Nanobody mutations against a peptidase C39-like protein

The target is a peptidase C39-like domain-containing protein from Clostridia.

Target sequence: MILALAAVARNISIAAADKNDWGDDMNKIIEIPFPIPFYTQRVTEASWEKDGFSDFEEGLNWEMRGCGIASLRMILDAFLQQEGKPACEGQGEMIHKGLLQEAYKPGVGWIHQGLAKMAAEYGLLGIAHREKNAQDIAMEILEGRPCIISISPRFAGGKLDENGNPYGKGGHLVVAYGCEVDGEGKPLAFLVHHPSCFLEYNWPAHWASLAEVEASFSGNYIVFEKAEK

Starting nanobody, numbered sequentially along the chain: EVQLVESGGGLVQPGGSLRLSCAASGFTSSNYYDSWVRQAPGKGLEWIGRISSSGGTRYNPSLQSLVTISRDNSKNTLYLQMNSLRAEDTATYYCARIELGDPGMEYWGQGTTVTVSS

This is the structural model for those sequences.
Amino acid sequence: MILALAAVARNISIAAADKNDWGDDMNKIIEIPFPIPFYTQRVTEASWEKDGFSDFEEGLNWEMRGCGIASLRMILDAFLQQEGKPACEGQGEMIHKGLLQEAYKPGVGWIHQGLAKMAAEYGLLGIAHREKNAQDIAMEILEGRPCIISISPRFAGGKLDENGNPYGKGGHLVVAYGCEVDGEGKPLAFLVHHPSCFLEYNWPAHWASLAEVEASFSGNYIVFEKAEK
Amino acid sequence: EVQLVESGGGLVQPGGSLRLSCAASGFTSSNYYDSWVRQAPGKGLEWIGRISSSGGTRYNPSLQSLVTISRDNSKNTLYLQMNSLRAEDTATYYCARIELGDPGMEYWGQGTTVTVSS
Repeated sequence: MILALAAVARNISIAAADKNDWGDDMNKIIEIPFPIPFYTQRVTEASWEKDGFSDFEEGLNWEMRGCGIASLRMILDAFLQQEGKPACEGQGEMIHKGLLQEAYKPGVGWIHQGLAKMAAEYGLLGIAHREKNAQDIAMEILEGRPCIISISPRFAGGKLDENGNPYGKGGHLVVAYGCEVDGEGKPLAFLVHHPSCFLEYNWPAHWASLAEVEASFSGNYIVFEKAEK
Repeated sequence: EVQLVESGGGLVQPGGSLRLSCAASGFTSSNYYDSWVRQAPGKGLEWIGRISSSGGTRYNPSLQSLVTISRDNSKNTLYLQMNSLRAEDTATYYCARIELGDPGMEYWGQGTTVTVSS
């Protein structure tokens, strides 16, 4: 009976539940079948205390490094909401928890497996993966598992900056929770929540093309599902 | 080889102004931000502010009226302008670059010393 929860995502079930899949060459949109809230990294005079920072200066110092925690909180609260449970802690308190658990290492940043392990307190299994591609992300979403994916900020990979240097891959953590696929199941675009400490780059429900994802994605993601007891 | 080199420190009278420079060389990543940090004698590190690779700034609220961070892309140099200096601003001033990635990298300069004294 426990595996019956896989049926919660009728759009994710294997083809027998979606009769227009068979032989159909039309593009399809697959999404995680419950809402995922959007959280900014931006810290303000109005927000730092509620977020659990010690003061505004701490909030301003950490907001640039907050993408992993913002993305984790979006996923945690999506699952908590489905269970009728209170939301997780604010950005500052979650950063403090991550520091205590050594999920952040000075000089390196957030450790993906560290972020994944923080989810256990909230009843989730988080697993960090490496050397993956865009098709792997699409398969996770099809299986009902939202991901935190590591991409160049704003999906800018391969583009040149003001100095003529190309943007690389990875370094910014965002939530991927939907995709458009063609009739053969190849991903065409991904639905993400792109958090930022810059107001104009907070992009809830943003569609990134396959080309943008391939140019920007590091191959590293964290996947989440309910933990089995 | 990557390098950050601070300069412009020295002795300045109270009420004076000073501009520090941080020359960056050897970096090839475009996903980064730079910070200014200081350490007064016998004290811990104090964050002054940061500037993103695209130029966006944020400041320590206790210092924001006294400092300005800027960058000259043609010289690969960032600046810290400090005004109305006080004895408590005596410190070693560092620039740092945080490259975003999987994993990220953090680079520090050697620092430049500012002494505010009559």

All structures and binding effects here come from computation, not from experiment.

Step 1. What does D to T at position 102, in the binder's CDR3 loop, do? Result: The variant is expected to be a weaker binder and is dropped. D102 hydrogen-bonds to the target's H112, S150, S218 and N220. The threonine variant cannot be placed reliably, but one hydroxyl probably cannot replace a carboxylate among so many polar partners.

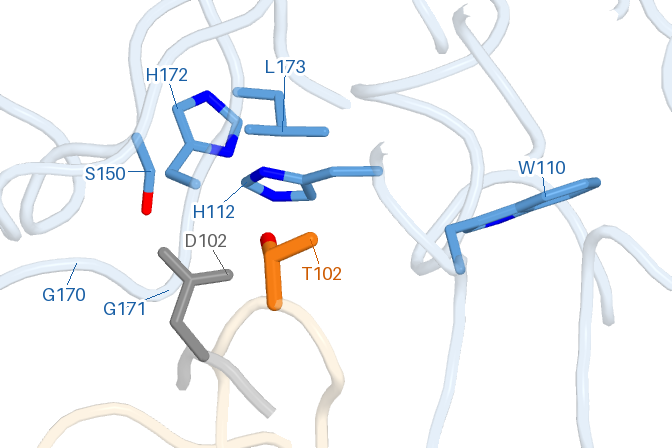
D to T at position 102, with the old side chain gray, the new one orange, and target residues including H112 and S150 blue. Throughout, dashed lines are the polar contacts of just the one model drawn; the text goes by what most predictions agree on, which may be fewer bonds.

Step 2. What about P to G at position 103, also in CDR3? Result: A weaker binder is expected, so proline stays. P103 only grazes the target's V108, and the variant's position is uncertain, so contacts explain little. Proline may stiffen the loop beside D102.

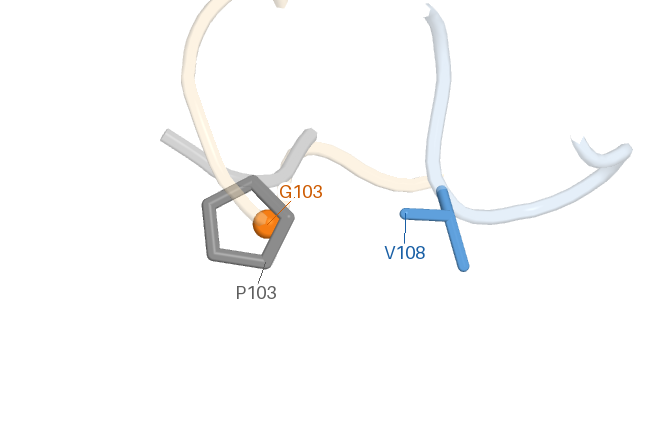
P to G at position 103, beside target V108.

Step 3. How does R to N at position 58, in CDR2, fare? Result: This is expected to be a far weaker binder and is set aside. R58 forms a salt bridge with target E63, hydrogen-bonds to the backbone of V43 and rests against L60, despite the nearby positive charge of target R42. The variant has no dependable bound model; asparagine presumably lacks the necessary reach and charge.

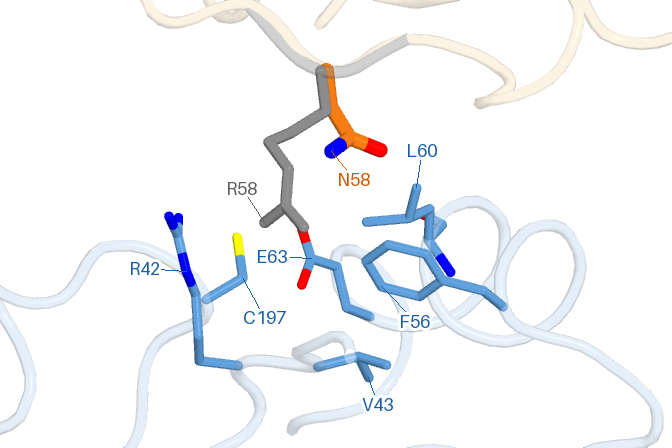
R to N at position 58, overlaid on the earlier pose near target R42, V43, L60 and E63.

Step 4. What follows from L to G at position 100, in CDR3? Result: The prediction is a weaker binder, and leucine remains. L100 lies against target G171. How the variant sits is unclear, but removing the side chain probably sacrifices that packing and loosens the loop.

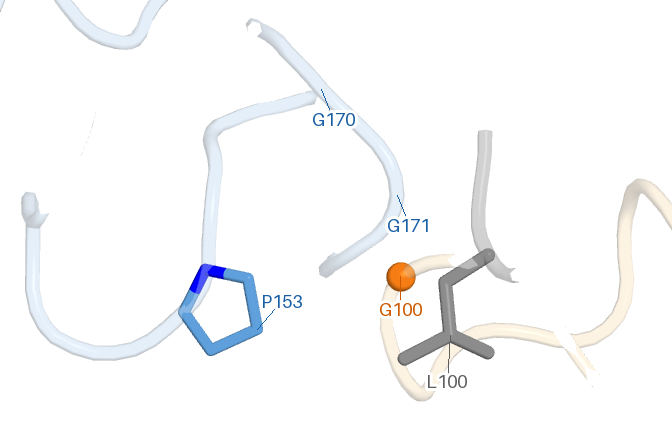
L to G at position 100, with target P153, G170 and G171.

Step 5. What if N to Q at position 31, in CDR1, accompanies R to K at position 58? Result: The double mutant is expected to be a much weaker binder and is discarded. It cannot be positioned with confidence. Longer glutamine may disturb N31's hydrogen bond to target S152, while lysine keeps arginine's charge without its broad hydrogen-bonding head. Neither mutation can be blamed alone.

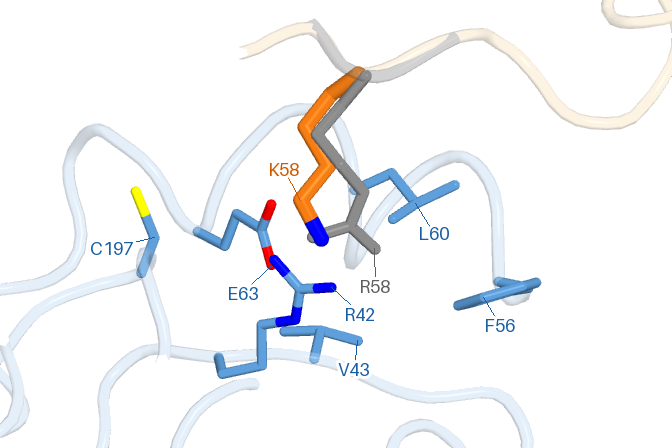
R to K at position 58, overlaid on the earlier pose near target V43, L60 and E63.

Step 6. What comes of G to F at position 104, in CDR3? Result: The variant is expected to be a stronger binder and becomes the working design. The backbone hydrogen bond with target V108 survives, and the new ring lies against target R65. Binder N31 also gains contact with target Y167, and binder Y33 with C197 and F198. This packing plausibly outweighs the lost bond from binder S30 to the target's N165 backbone.

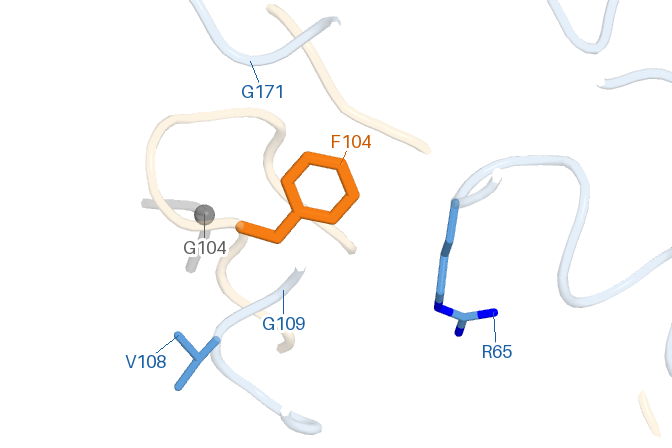
G to F at position 104, with target R65, V108 and G109.

Step 7. How about G to D at position 56, in CDR2? Result: A stronger binder is expected, and the mutation is kept. Glycine hardly reaches target F198, whereas aspartate settles against it, which may explain the gain. Meanwhile, binder R50 loses a hydrogen bond to the target's L60 backbone and comes near the like-charged R42.

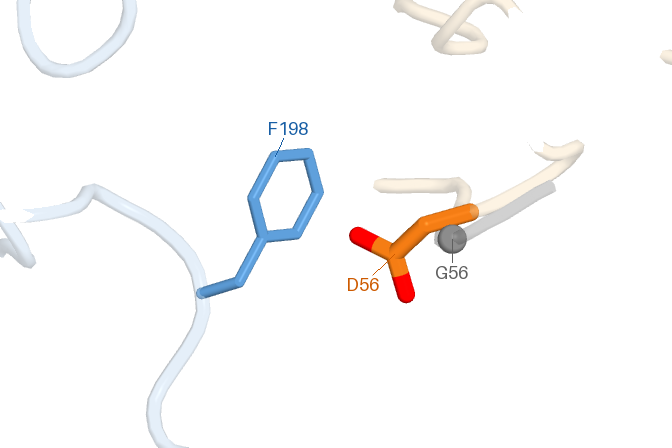
G to D at position 56, beside target F198.

Step 8. What happens with F to G at position 104? Result: The reversal is expected to give a weaker binder, so the working design keeps F104. The backbone bond to target V108 persists, but the ring's contact with target R65 disappears, as do others, including binder Y33 with target F198. A new contact between binder D102 and target S218 apparently does not compensate.

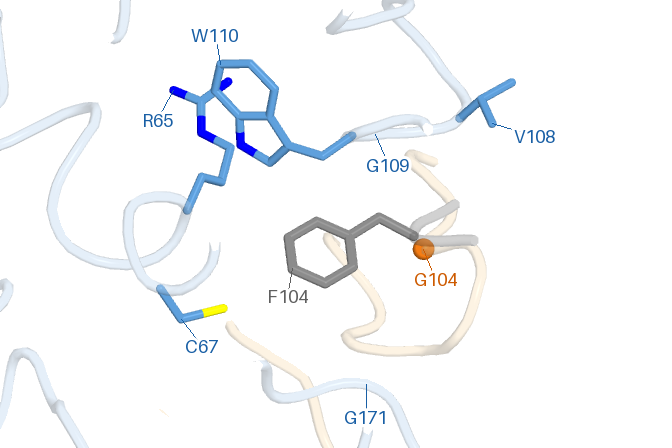
F to G at position 104, with target R65, V108 and W110.

Step 9. What does S to R at position 29, in CDR1, do? Result: It is expected to make a weaker binder and is not kept. Neither residue touches the target consistently, so the contacts leave this outcome unexplained.

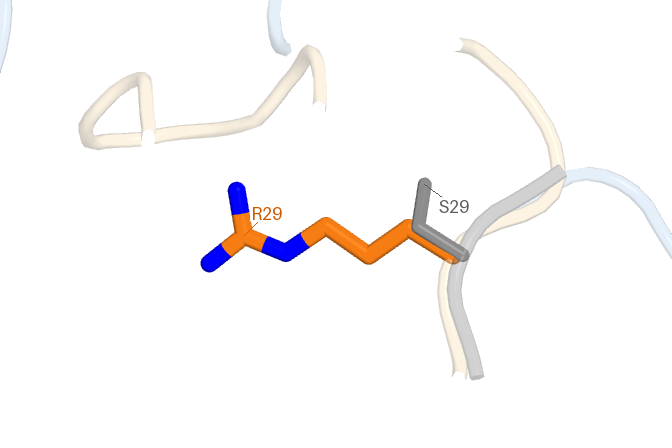
S to R at position 29, with no target residue close enough to draw.

Step 10. How does D to L at position 102 fare? Result: A far weaker binder is predicted, and aspartate stays. In the working design, D102 hydrogen-bonds to target S150, S218 and N220. The variant has no trustworthy placement, but leucine's side chain can make none of these bonds. Together with step 1, this suggests a polar site suited to a carboxylate.

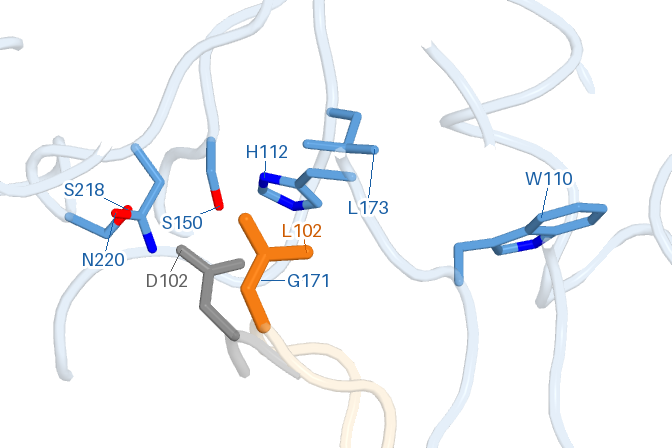
D to L at position 102, overlaid on the earlier pose near target S150, S218 and N220.

Step 11. What about I to Q at position 98, in CDR3? Result: This variant is expected to be a much weaker binder and is dropped. Isoleucine touches target R65, while glutamine meets M64 instead. In the binder's framework, W47 loses contact with target N61, and N60 loses its hydrogen bond and packing with target E57. The polar replacement may shift how the whole nanobody sits.

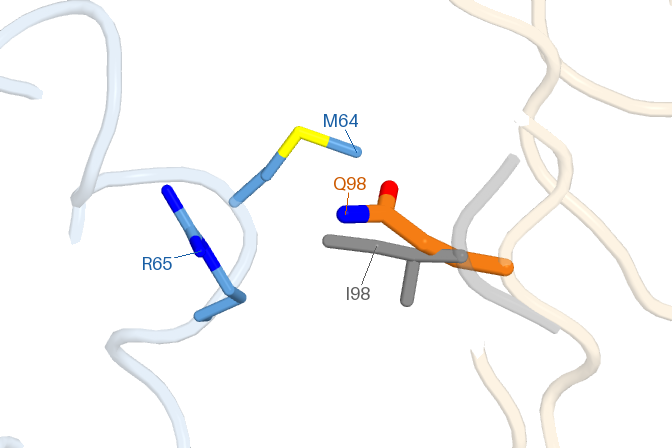
I to Q at position 98, with target M64 and R65.

Step 12. What is the effect of R to E at position 58? Result: The expectation is a far weaker binder, so arginine remains. No reliable complex emerges. A negative charge might suit target R42, but it would replace the salt bridge to target E63 with likely repulsion and forfeit the bond to the V43 backbone.

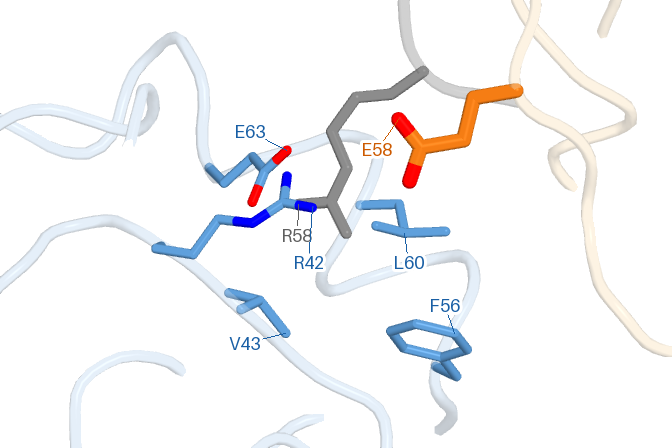
R to E at position 58, with target R42, V43 and E63.

Step 13. What if D to Y at position 56 is paired with R to S at position 58? Result: Together they are expected to give a far weaker binder, and neither is kept. The bound arrangement is uncertain. Tyrosine adds bulk beside target F198, and serine is probably too short to reach target E63 and V43, but this step cannot separate their effects.

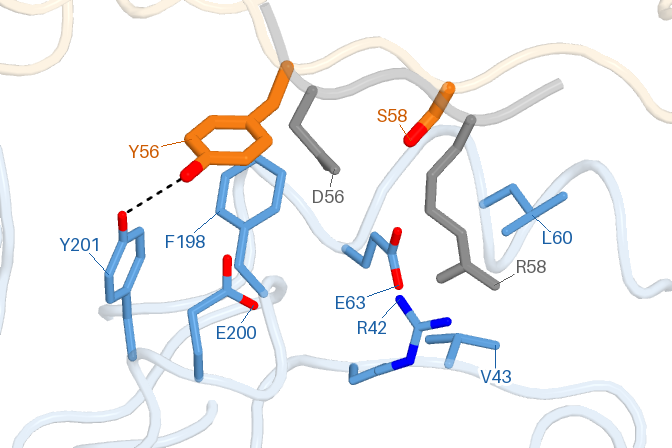
D to Y at position 56 and R to S at position 58, with target V43, E63 and F198.

Step 14. What comes of F to Y at position 104? Result: A much weaker binder is expected, and phenylalanine stays. Tyrosine retains the contacts with target R65 and V108 and adds G109, while binder D56 gains a salt bridge to target R42. These contacts do not explain the decline; one possibility is that the added hydroxyl is costly to bury.

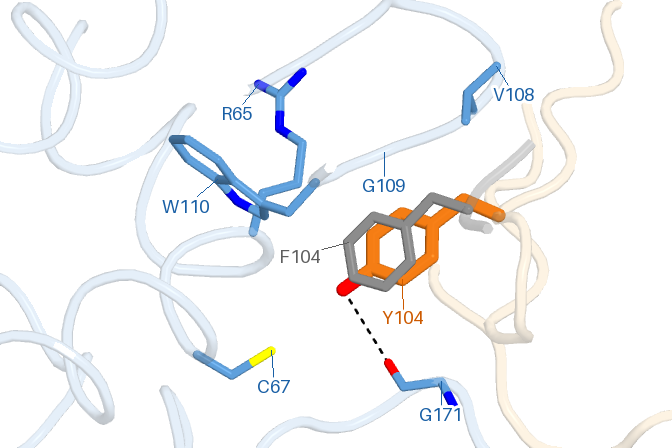
F to Y at position 104, with target R65, V108 and G109.

Step 15. How about L to F at position 100? Result: This is expected to be a stronger binder and becomes the working design. F100 keeps the contact with target G171 and also reaches M64. Binder Y33 gains a hydrogen bond and packing with target R65, and binder P61 meets target E57, although some contacts go, including Y33 with target F198. Alongside step 4, this suggests that the site rewards a large hydrophobic side chain.

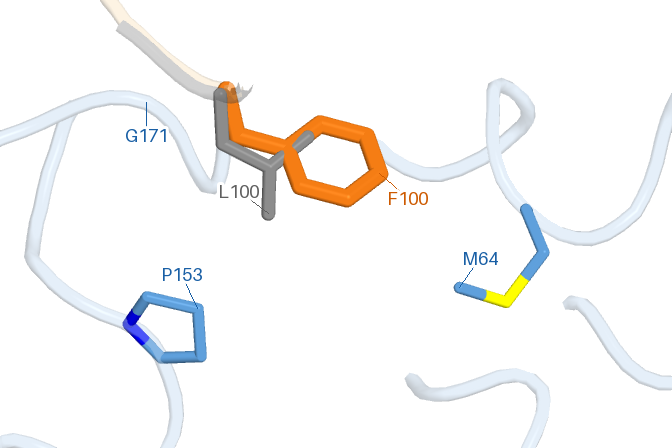
L to F at position 100, with target M64, P153 and G171.

Step 16. What happens when S to T at position 30, in CDR1, joins F to G at position 104? Result: A stronger binder is predicted, and both mutations carry forward. T30 gives up serine's hydrogen bond to target D161 but touches N165 as well as D161 and Y167. G104 keeps the backbone bond to target V108 while losing the ring's contacts with R65, G109 and W110. Binder F100 now reaches R65 and binder E106 gains a backbone bond with target G107, though binder N31 loses its bond to S152. F100 may partly stand in for the ring whose removal hurt in step 8, but neither mutation can be credited alone.

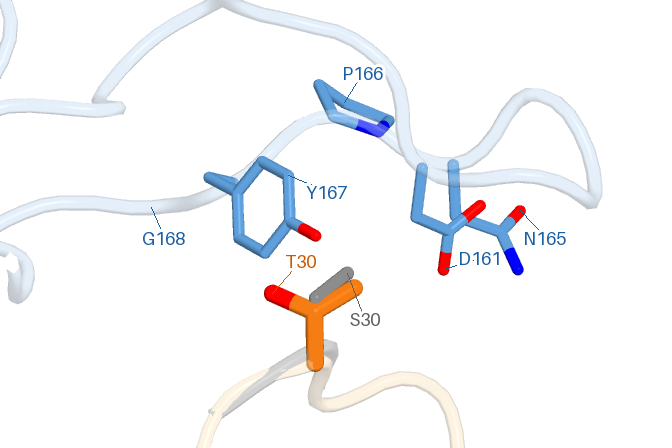
S to T at position 30, with target D161, N165 and Y167.

Step 17. What does R to S at position 58 do by itself? Result: The variant is expected to be a far weaker binder, leaving the working design unchanged. It cannot be placed reliably, and serine presumably loses arginine's links to target E63, V43 and L60. This mutation could therefore account for step 13, although the surrounding sequence differs.

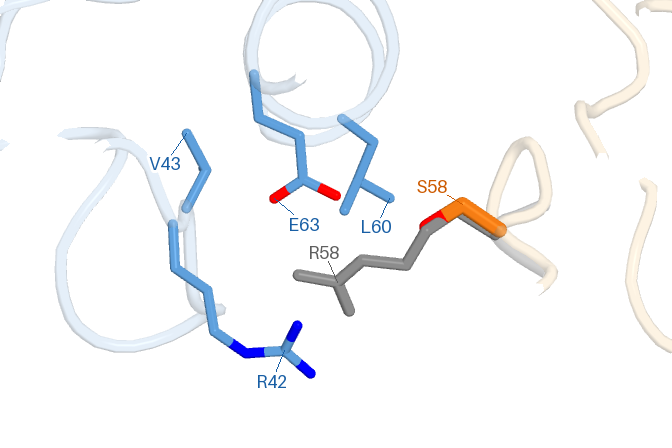
R to S at position 58, overlaid on the earlier pose near target R42, V43, L60 and E63.

The best design in the series comes from step 16. It differs from the start by T30, D56 and F100, has a confidently modelled interface, and is expected to be a far stronger binder.

Final sequence: EVQLVESGGGLVQPGGSLRLSCAASGFTSTNYYDSWVRQAPGKGLEWIGRISSSGDTRYNPSLQSLVTISRDNSKNTLYLQMNSLRAEDTATYYCARIEFGDPGMEYWGQGTTVTVSS

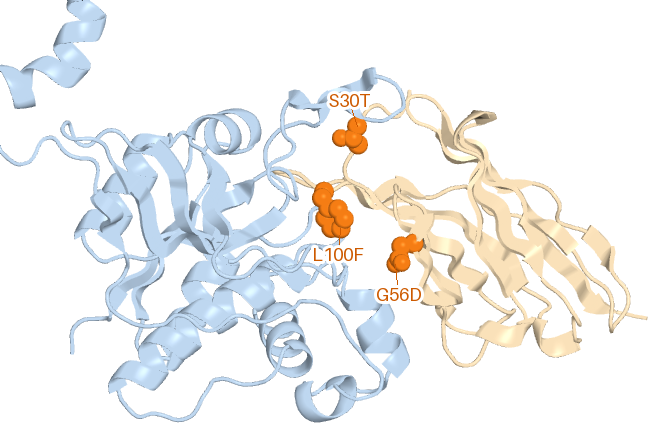
The final complex, with the target pale blue, the binder pale orange, and side chains that differ from the start as orange spheres.

What does this target want from a binder? The predictions favor two polar anchors: arginine at 58, reaching target E63 and the V43 backbone, and aspartate at 102, bonding to target S150, S218 and N220. Around them, they favor phenylalanine at 100 against target M64, R65 and G171, aspartate over glycine at 56 beside target F198, isoleucine at 98 and proline at 103.

Position 104 bonds to target V108 through its backbone, and its side-chain preference may depend on context: phenylalanine beats glycine alongside L100, yet the best design combines G104 with F100 and T30. Binder Y33, W47, R50, N60 and P61 also line the modelled interface, though no step mutates them.

The predictions argue against replacing R58 or D102, and against glycine at 100 or 103, glutamine at 98, arginine at 29 and tyrosine at 104. That tyrosine shows that extra contacts alone do not guarantee stronger predicted binding.